# Mutating a nanobody against a plasmid stabilization protein

The target is a plasmid stabilization protein from Candidatus Uhrbacteria, possibly a single domain of it.

Target sequence: MASRLAVAPLALRDTLAIARYIARDNPDAAVSFITALETTGHALAEMSEMGRRLAFQHPALHNVRHMRVSRAFSAYLIFYRPVHKGVEMIRVLHGARDFPSLFKTER

Starting nanobody, numbered sequentially along the chain: EVQLVESGGGLVQPGGSLRLSCAASGGTGPFNLMGWFRQAPGKEREFVAAIILTIGFTAYADSVKGRFTISADNSKNTAYLQMNSLKPEDTAVYYCAKSTRGGRIDWGQGTLVTVSS

Structure prediction before any mutation:
Amino acid sequence: MASRLAVAPLALRDTLAIARYIARDNPDAAVSFITALETTGHALAEMSEMGRRLAFQHPALHNVRHMRVSRAFSAYLIFYRPVHKGVEMIRVLHGARDFPSLFKTER
Amino acid sequence: EVQLVESGGGLVQPGGSLRLSCAASGGTGPFNLMGWFRQAPGKEREFVAAIILTIGFTAYADSVKGRFTISADNSKNTAYLQMNSLKPEDTAVYYCAKSTRGGRIDWGQGTLVTVSS
Repeated sequence: MASRLAVAPLALRDTLAIARYIARDNPDAAVSFITALETTGHALAEMSEMGRRLAFQHPALHNVRHMRVSRAFSAYLIFYRPVHKGVEMIRVLHGARDFPSLFKTER
Repeated sequence: EVQLVESGGGLVQPGGSLRLSCAASGGTGPFNLMGWFRQAPGKEREFVAAIILTIGFTAYADSVKGRFTISADNSKNTAYLQMNSLKPEDTAVYYCAKSTRGGRIDWGQGTLVTVSS
């Protein structure tokens, strides 16, 4: 059975915002970001324990992990959770963001 | 194992227009990125345009902004590149590109666009 990589609606919106931001200066780099994101997500779907658990507590996020995007995009983090035979990306965020505040206001 | 079939290339005069098509078959990743790159003789392959329908994203190389428009028809799994106000420097082999589930880019065979009087 092939590993499953799902992308939640908020993660799709995160991805769009990041891709547009990168594309303002370097459209080719925005394409590279998308492929790096897919590569990292696929690796997580095969080995979901690779990422780190969250450093803070939140009832809805107890099984959430995070992992840096590969290659030139390691400033960005994939937040994900295990699902049947794979993972679901729930957010994609820049590593300098205040994650606890963001998750308090995001549903 | 994505298969990509390009069409629409040809010879056109400066200032003219062409429309390229790229029909894809096979697997679609969560983003379904499609795009166009080009390679002129003696030059490296360079980015032209990309689209991700699932999130409404488009991007263009500076050299083609305002002249080229990328679009897609998700029901046909096909991307289009409308090329207007063509210039001799647009002469190149144009390659369709598509992201796969594993994050690789698959490439078509290329279609030649020649802009010459």

All structures and outcomes here were computed, and none was measured in an experiment.

## The CDR1 and CDR2 loops

Step 1 was I52F+I55A, both in the nanobody's CDR2. Ile52 had rested against the target's Ile34, and Ile55 against its Leu12 and Leu16. The variant was predicted to bind less strongly than the incumbent (the best design so far, here the starting one), which stayed. The complex could not be modelled reliably. Alanine probably left the two leucines uncovered, but this step alone could not separate the mutations.

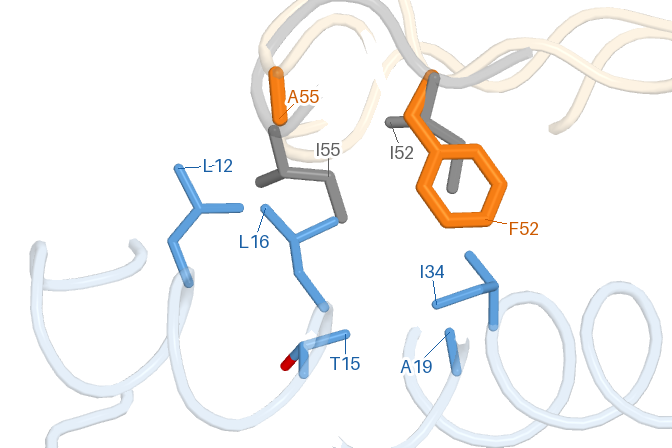
I52F and I55A near target Leu12, Leu16 and Ile34, with old side chains in gray, new ones in orange and target residues in blue. Dashes in these pictures mark polar contacts in a single prediction; only those that persist from model to model count as bonds in the text.

Step 2 was G29L in CDR1, where the glycine had only grazed the target's Glu38. Against the target, the G29L form was predicted to perform worse than the incumbent and was dropped. No trustworthy placement emerged. Glycine can adopt backbone angles that leucine cannot, so the loop may have needed that freedom.

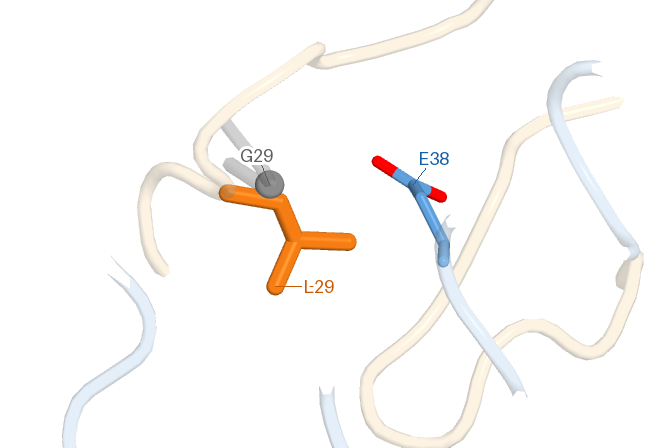
G29L beside the target's Glu38.

Step 3 was L33Y, replacing a CDR1 leucine that had touched the target's Val31 and Ile34. Predicted affinity was about unchanged, so the incumbent kept its place. Tyr33 held on to Val31 but not Ile34, and the binder's Ile105 lost target Thr35. Meanwhile, binder Pro30, Thr54 and Ile55 picked up target Glu38, Leu12 and Thr15, respectively. The gains and losses seem to have cancelled.

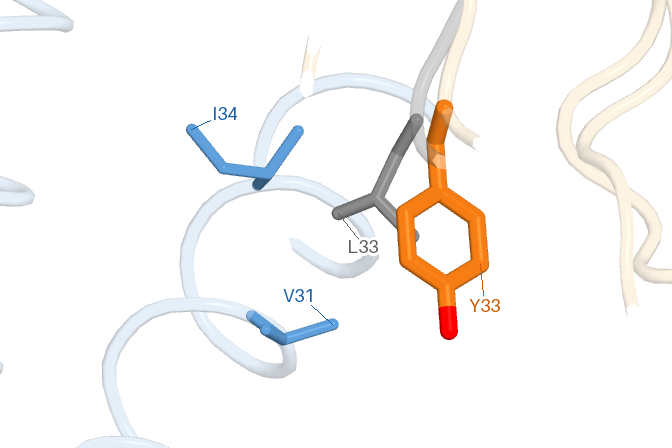
L33Y with the target's Val31 and Ile34.

Step 4 was P30Y+G102L. Pro30 in CDR1 had lain against the target's strand residues Leu5 and Val7, while the backbone of Gly102 in CDR3 had hydrogen-bonded to target Thr39. Predicted binding went sharply downward, and the pair was discarded. With no dependable model of the complex, I can only suggest that one or both larger side chains did not fit.

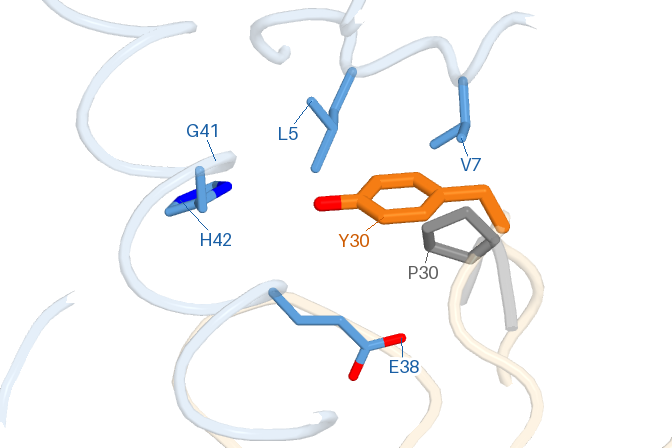
P30Y, laid onto the earlier design's pose, near target Leu5, Val7, Glu38 and His42.

Step 5 was P30V+F57I. The same proline was replaced, along with a CDR2 phenylalanine that had spread across the target's helical Leu16, Ala19, Arg20 and Ala23. In a word, the prediction was worse, and neither mutation was kept. The binding geometry was left uncertain. Isoleucine lacks the reach and flat face of a ring, which could explain the loss, although the valine might also have contributed.

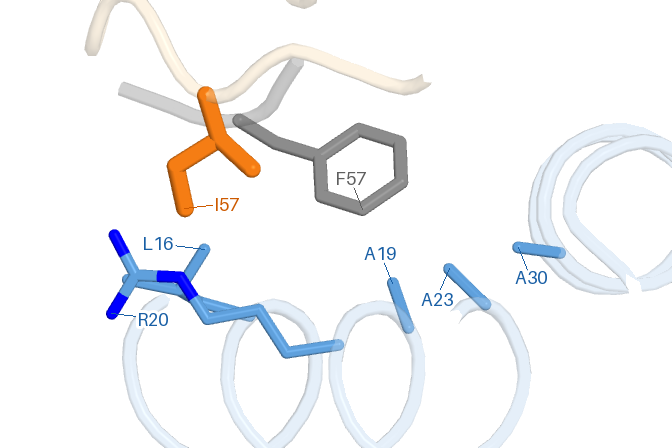
F57I, laid onto the earlier design's pose, with target Leu16, Ala19, Arg20 and Ala23.

Step 6 was F31T. This CDR1 phenylalanine had nestled among the target's Val7, Leu12, Thr15, Ile34, Leu37 and Glu38, where strand and helices meet. The variant was predicted to bind far less strongly than the incumbent and was rejected. It found no convincing position on the target. A small, polar threonine would presumably leave much of this largely hydrophobic pocket empty.

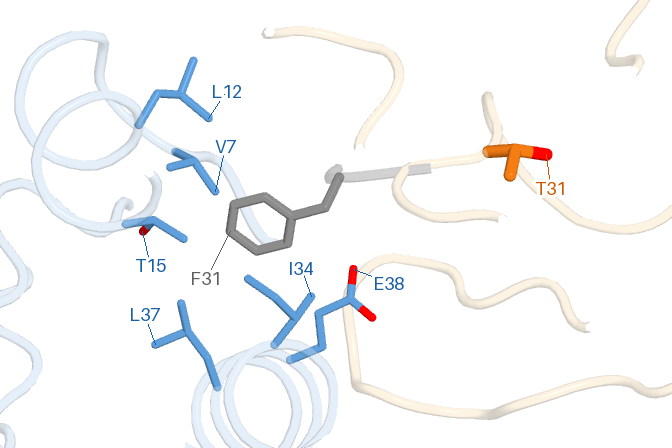
F31T, laid onto the earlier design's pose, among target Val7, Leu12, Thr15, Ile34, Leu37 and Glu38.

## The target helix from Val31 to His42

Step 7 was G103S in CDR3, where the glycine had brushed the target's Thr35, Glu38 and Thr39. The serine form performed worse than the incumbent in the prediction, so Gly103 stayed. The modelled complex was too uncertain to interpret. Even a small side chain may have crowded the helix or altered the turn of the loop.

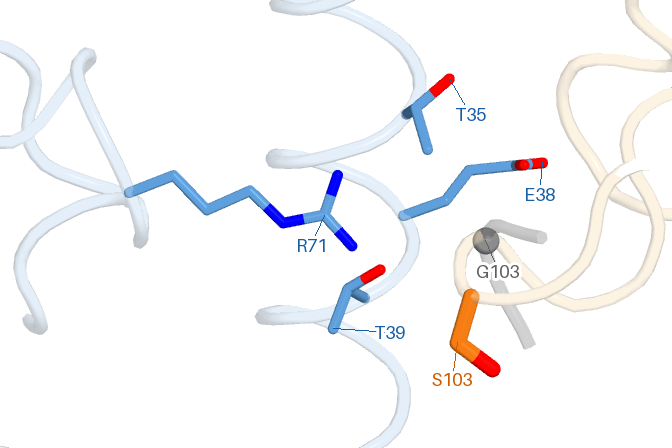
G103S near the target's Thr35, Glu38 and Thr39.

Step 8 was I52F alone, again replacing the isoleucine that had touched target Ile34. Predicted affinity improved greatly, and this variant became the incumbent. Phe52 covered the target's Val31 as well as Ile34, and also reached Thr35. Binder Pro30, Ala50 and Thr54 gained contacts with target Glu38, Val31 and Leu12, respectively, while binder Leu33 lost Ile34 and Ile105 lost Thr35.

The broad ring probably covered this nonpolar helix face better than isoleucine had. The result also pointed to I55A as the liability in step 1, since that was the only difference between the two variants.

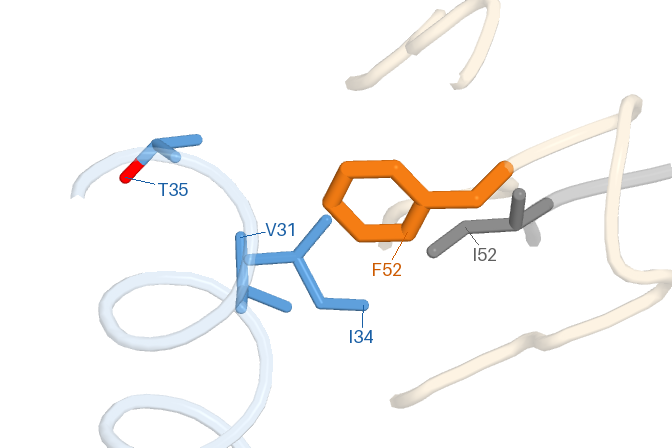
I52F with the target's Val31, Ile34 and Thr35.

Step 9 was P30V+R101P, made with Phe52 in place. Pro30 had been touching the target's Leu5, Val7 and Glu38, and Arg101 in CDR3 had only skimmed target His42. The direction of predicted binding was upward, and both mutations were carried forward in the new incumbent. Val30 kept the proline's contacts and added a backbone hydrogen bond to Glu38. The backbone of Pro101 hydrogen-bonded to His42, while the binder's Gly103 gave up its own bond to that histidine.

Valine has a backbone NH that proline lacks, which may account for the bond to Glu38. Proline at 101 may have stiffened CDR3 with its carbonyl facing His42. Neither mutation was tested alone, so the credit belongs to the pair. Still, Val30's presence here made F57I the likelier culprit in step 5.

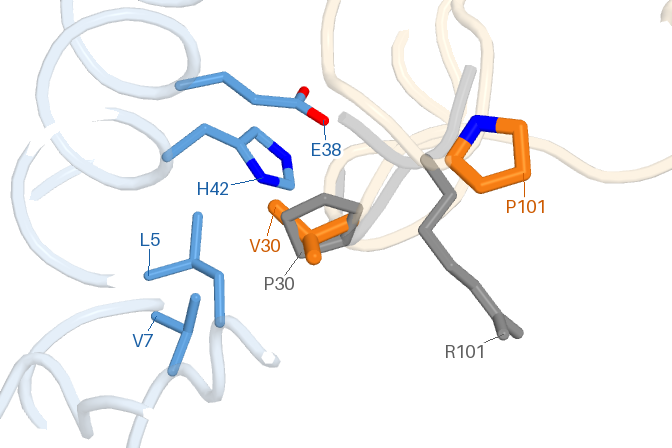
P30V and R101P with the target's Leu5, Val7, Glu38 and His42.

## The hydrophobic surface around target Leu12 and Ile34

Step 10 was F31L+I55E. Phe31 had still occupied the pocket between the target's Val7, Leu12, Ile34 and Leu37, and Ile55 had covered target Leu12 and Leu16. I would sum up the prediction as far worse, and the incumbent stood. No credible arrangement of the complex was found. Leucine may have underfilled the pocket, and glutamate would put a charge against two leucines. Either could have been enough.

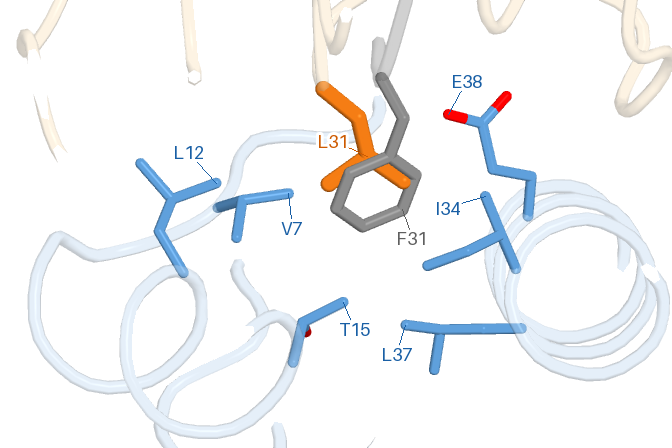
F31L among the target's Val7, Leu12, Thr15, Ile34, Leu37 and Glu38.

Step 11 was L33I, at a leucine that by now made only glancing contact with target Thr35. The variant was predicted to bind much less strongly than the incumbent and was set aside. Ile33 reached the target's Ile34, but binder Val30 lost target Val7, Ala50 lost Val31, and Phe52 lost Thr35. Isoleucine branches right next to the backbone, unlike leucine or the tyrosine tolerated earlier, so it may have nudged its neighbors out of position.

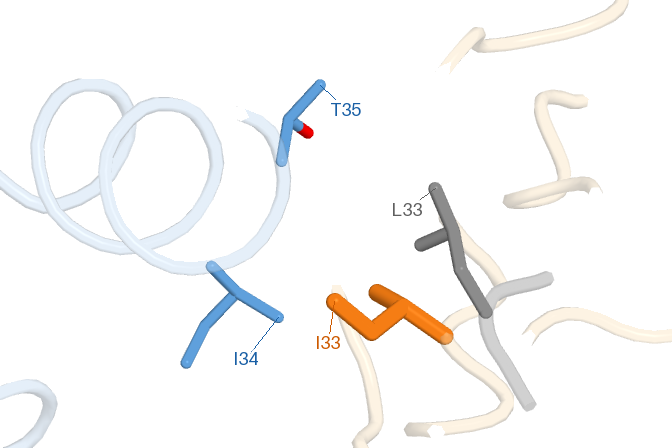
L33I beside the target's Ile34 and Thr35.

Step 12 was T54V+I55V in CDR2. Thr54 had leaned on the target's Leu12, and Ile55 on Leu12 and Leu16. This form was predicted to perform worse than the incumbent and was not adopted. Val54 kept Leu12, whereas Val55 touched Thr15 and Leu16 but no longer Leu12. The binder's Phe31 also lost target Thr15. Shortening residue 55 may have loosened the fit, as alanine seemed to, though removing Thr54's hydroxyl could also have mattered.

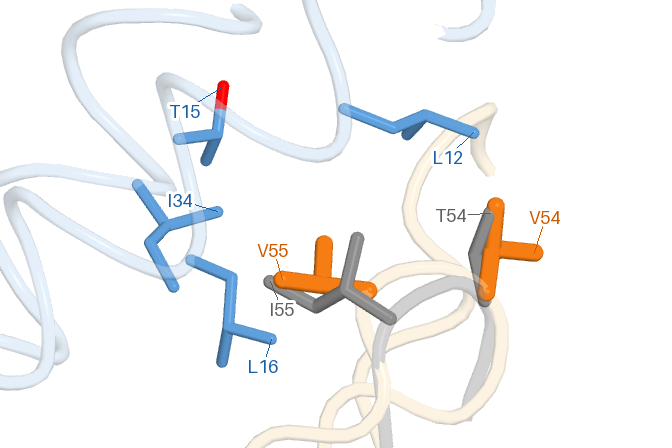
T54V and I55V with the target's Leu12, Thr15, Leu16 and Ile34.

Step 13 was T54A+I55F, changing the same pair over the target's Leu12 and Leu16. Predicted affinity fell far below the incumbent's, and both original residues stayed. Ala54 was almost out of reach of Leu12, while Phe55 extended over target Leu12, Thr15, Leu16 and Ile34. The contacts alone do not explain so large a drop. The ring may have fitted awkwardly, or Thr54 may have been supporting the loop. Either way, touching more of the target did not guarantee a better design.

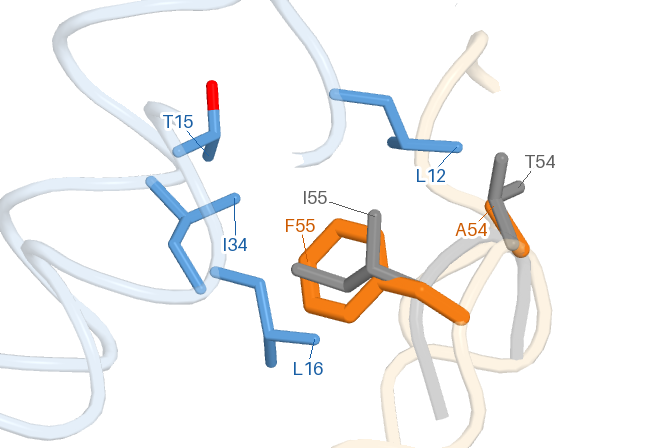
T54A and I55F with the target's Leu12, Thr15, Leu16 and Ile34.

## The CDR3 edge and the aromatic side chains

Step 14 was T100S in CDR3, where the threonine had made only marginal contact with target Glu38. Predicted binding moved in neither direction, and the incumbent was retained. Ser100 was similarly peripheral. The mutation kept the hydroxyl and removed a methyl group that apparently did little at the interface.

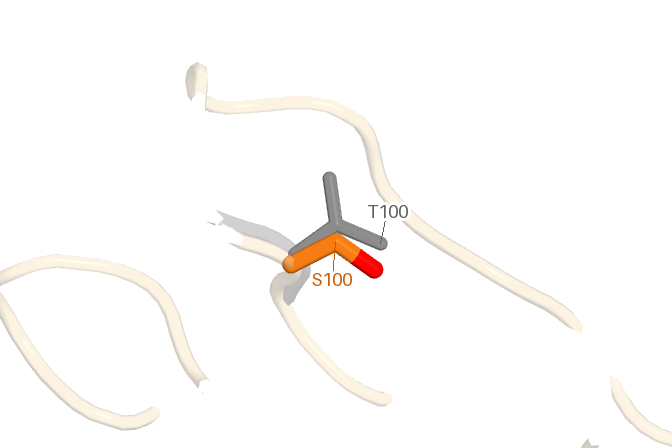
T100S, with no target residue close enough to be drawn.

Step 15 was F31Y, adding a hydroxyl to the ring that had sat among the target's Val7, Leu12, Thr15, Ile34, Leu37 and Glu38. My verdict on the prediction would be much worse, and Phe31 stayed. The nanobody shifted on the target, Tyr31 made no consistent contact, and binder Pro101 lost its hydrogen bond to target His42. The pocket probably had neither room nor a polar partner for the hydroxyl. Together with F31T, this suggested that both size and hydrophobicity mattered here.

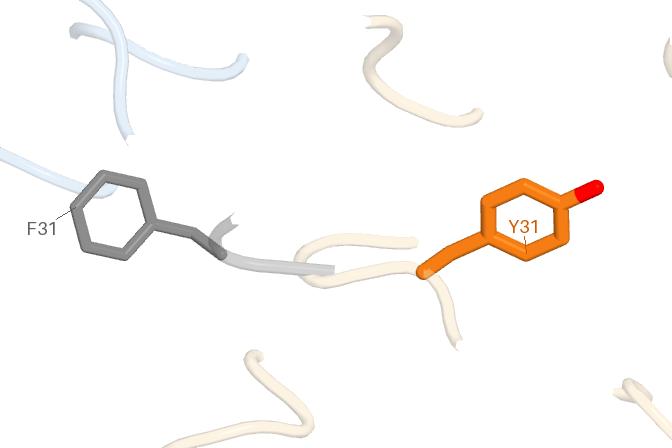
F31Y, with the old binder laid onto the new pose and no target residue close enough to be drawn.

Step 16 was F52I, restoring the original residue where the ring had covered the target's Val31, Ile34 and Thr35. The variant was predicted to bind less strongly than the incumbent, so Phe52 remained. Ile52 touched only Ile34. Binder Leu33 and Ile105 recovered their old contacts with target Ile34 and Thr35, but binder Phe31 lost target Leu12, Ala50 lost Val31, and Phe57 lost Ile34. This agreed with step 8 and suggested that the ring also helped seat its neighbors.

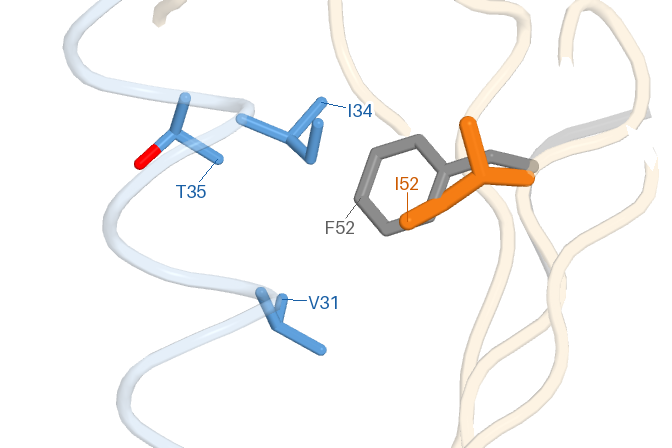
F52I with the target's Val31, Ile34 and Thr35.

Step 17 was G102Q, at a CDR3 glycine that now lay just within reach of target His42. The glutamine form was predicted to perform on a par with the incumbent and was not carried forward. Gln102 settled against His42 without evident benefit. This edge of the interface seemed to have room for a flexible, neutral side chain.

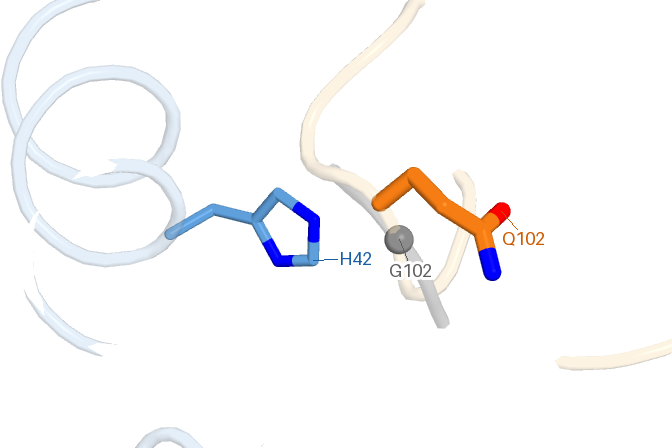
G102Q beside the target's His42.

Step 18 was F57Y+G102R. Phe57 had spanned the target's Leu16, Ala19, Arg20, Ala23, Ala30 and Ile34, while Gly102 had only grazed His42. Predicted affinity was greatly diminished, and the incumbent held. Tyr57 kept only Leu16, Arg102 hardly met His42, and binder Phe52 lost target Thr35. The added hydroxyl probably displaced the ring from its nonpolar seat. That would fit the lost contacts and the tolerance of glutamine at 102, but a cost from arginine's charge could not be excluded.

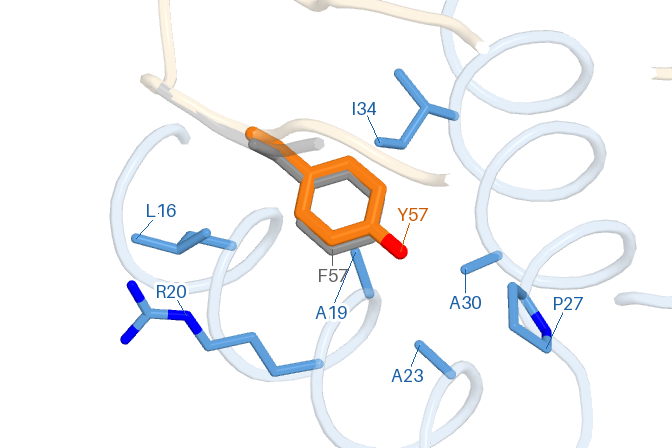
F57Y near the target's Leu16, Ala19, Arg20, Ala23, Ala30 and Ile34.

## The interface as a whole

The best design was the one from step 9, carrying P30V+I52F+R101P. It was predicted to bind far better than the starting nanobody, and its interface was modelled with confidence.

Final sequence: EVQLVESGGGLVQPGGSLRLSCAASGGTGVFNLMGWFRQAPGKEREFVAAIFLTIGFTAYADSVKGRFTISADNSKNTAYLQMNSLKPEDTAVYYCAKSTPGGRIDWGQGTLVTVSS

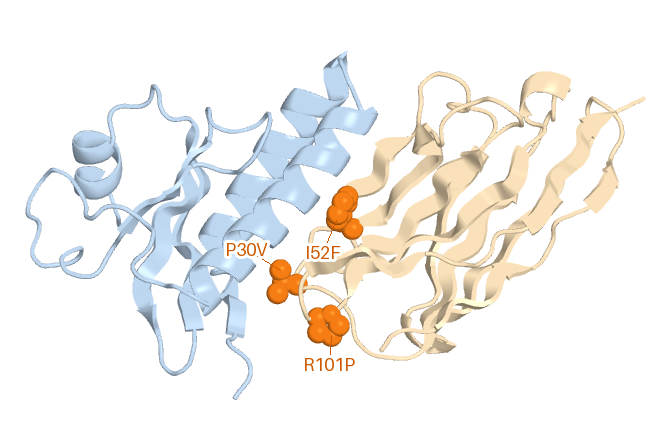
The whole final complex, with the target in pale blue, the binder in pale orange and the side chains changed by P30V+I52F+R101P as orange spheres.

The predictions favor a binder that covers this target's hydrophobic surface with closely fitting phenylalanines. Phe31 fills the pocket lined by target Val7, Leu12, Ile34 and Leu37. Phe52 covers target Val31, Ile34 and Thr35, and was the only mutation shown to help on its own. Phe57 spans target Leu16 to Ala23 and reaches Ala30 and Ile34. The binder's framework Phe47, never varied, lies against target Pro27, Asp28 and Val31.

Around those rings, the predictions favor a medium-sized aliphatic residue, Ile55, over target Leu12 and Leu16, with Thr54 beside it. They also favor Val30 and Pro101 as a pair, offering backbone hydrogen bonds to target Glu38 and His42. Serine at binder position 100 and glutamine at 102 appear tolerated but bring no gain.

The clearest things to avoid in the binder are a small polar residue or an added hydroxyl at 31, isoleucine at 33, and replacement of Gly29 or Gly103, judging by the one substitution tried at each. Changing Phe57, or making residue 55 smaller, bulkier or charged, also looks unfavorable, though that evidence came from paired mutations.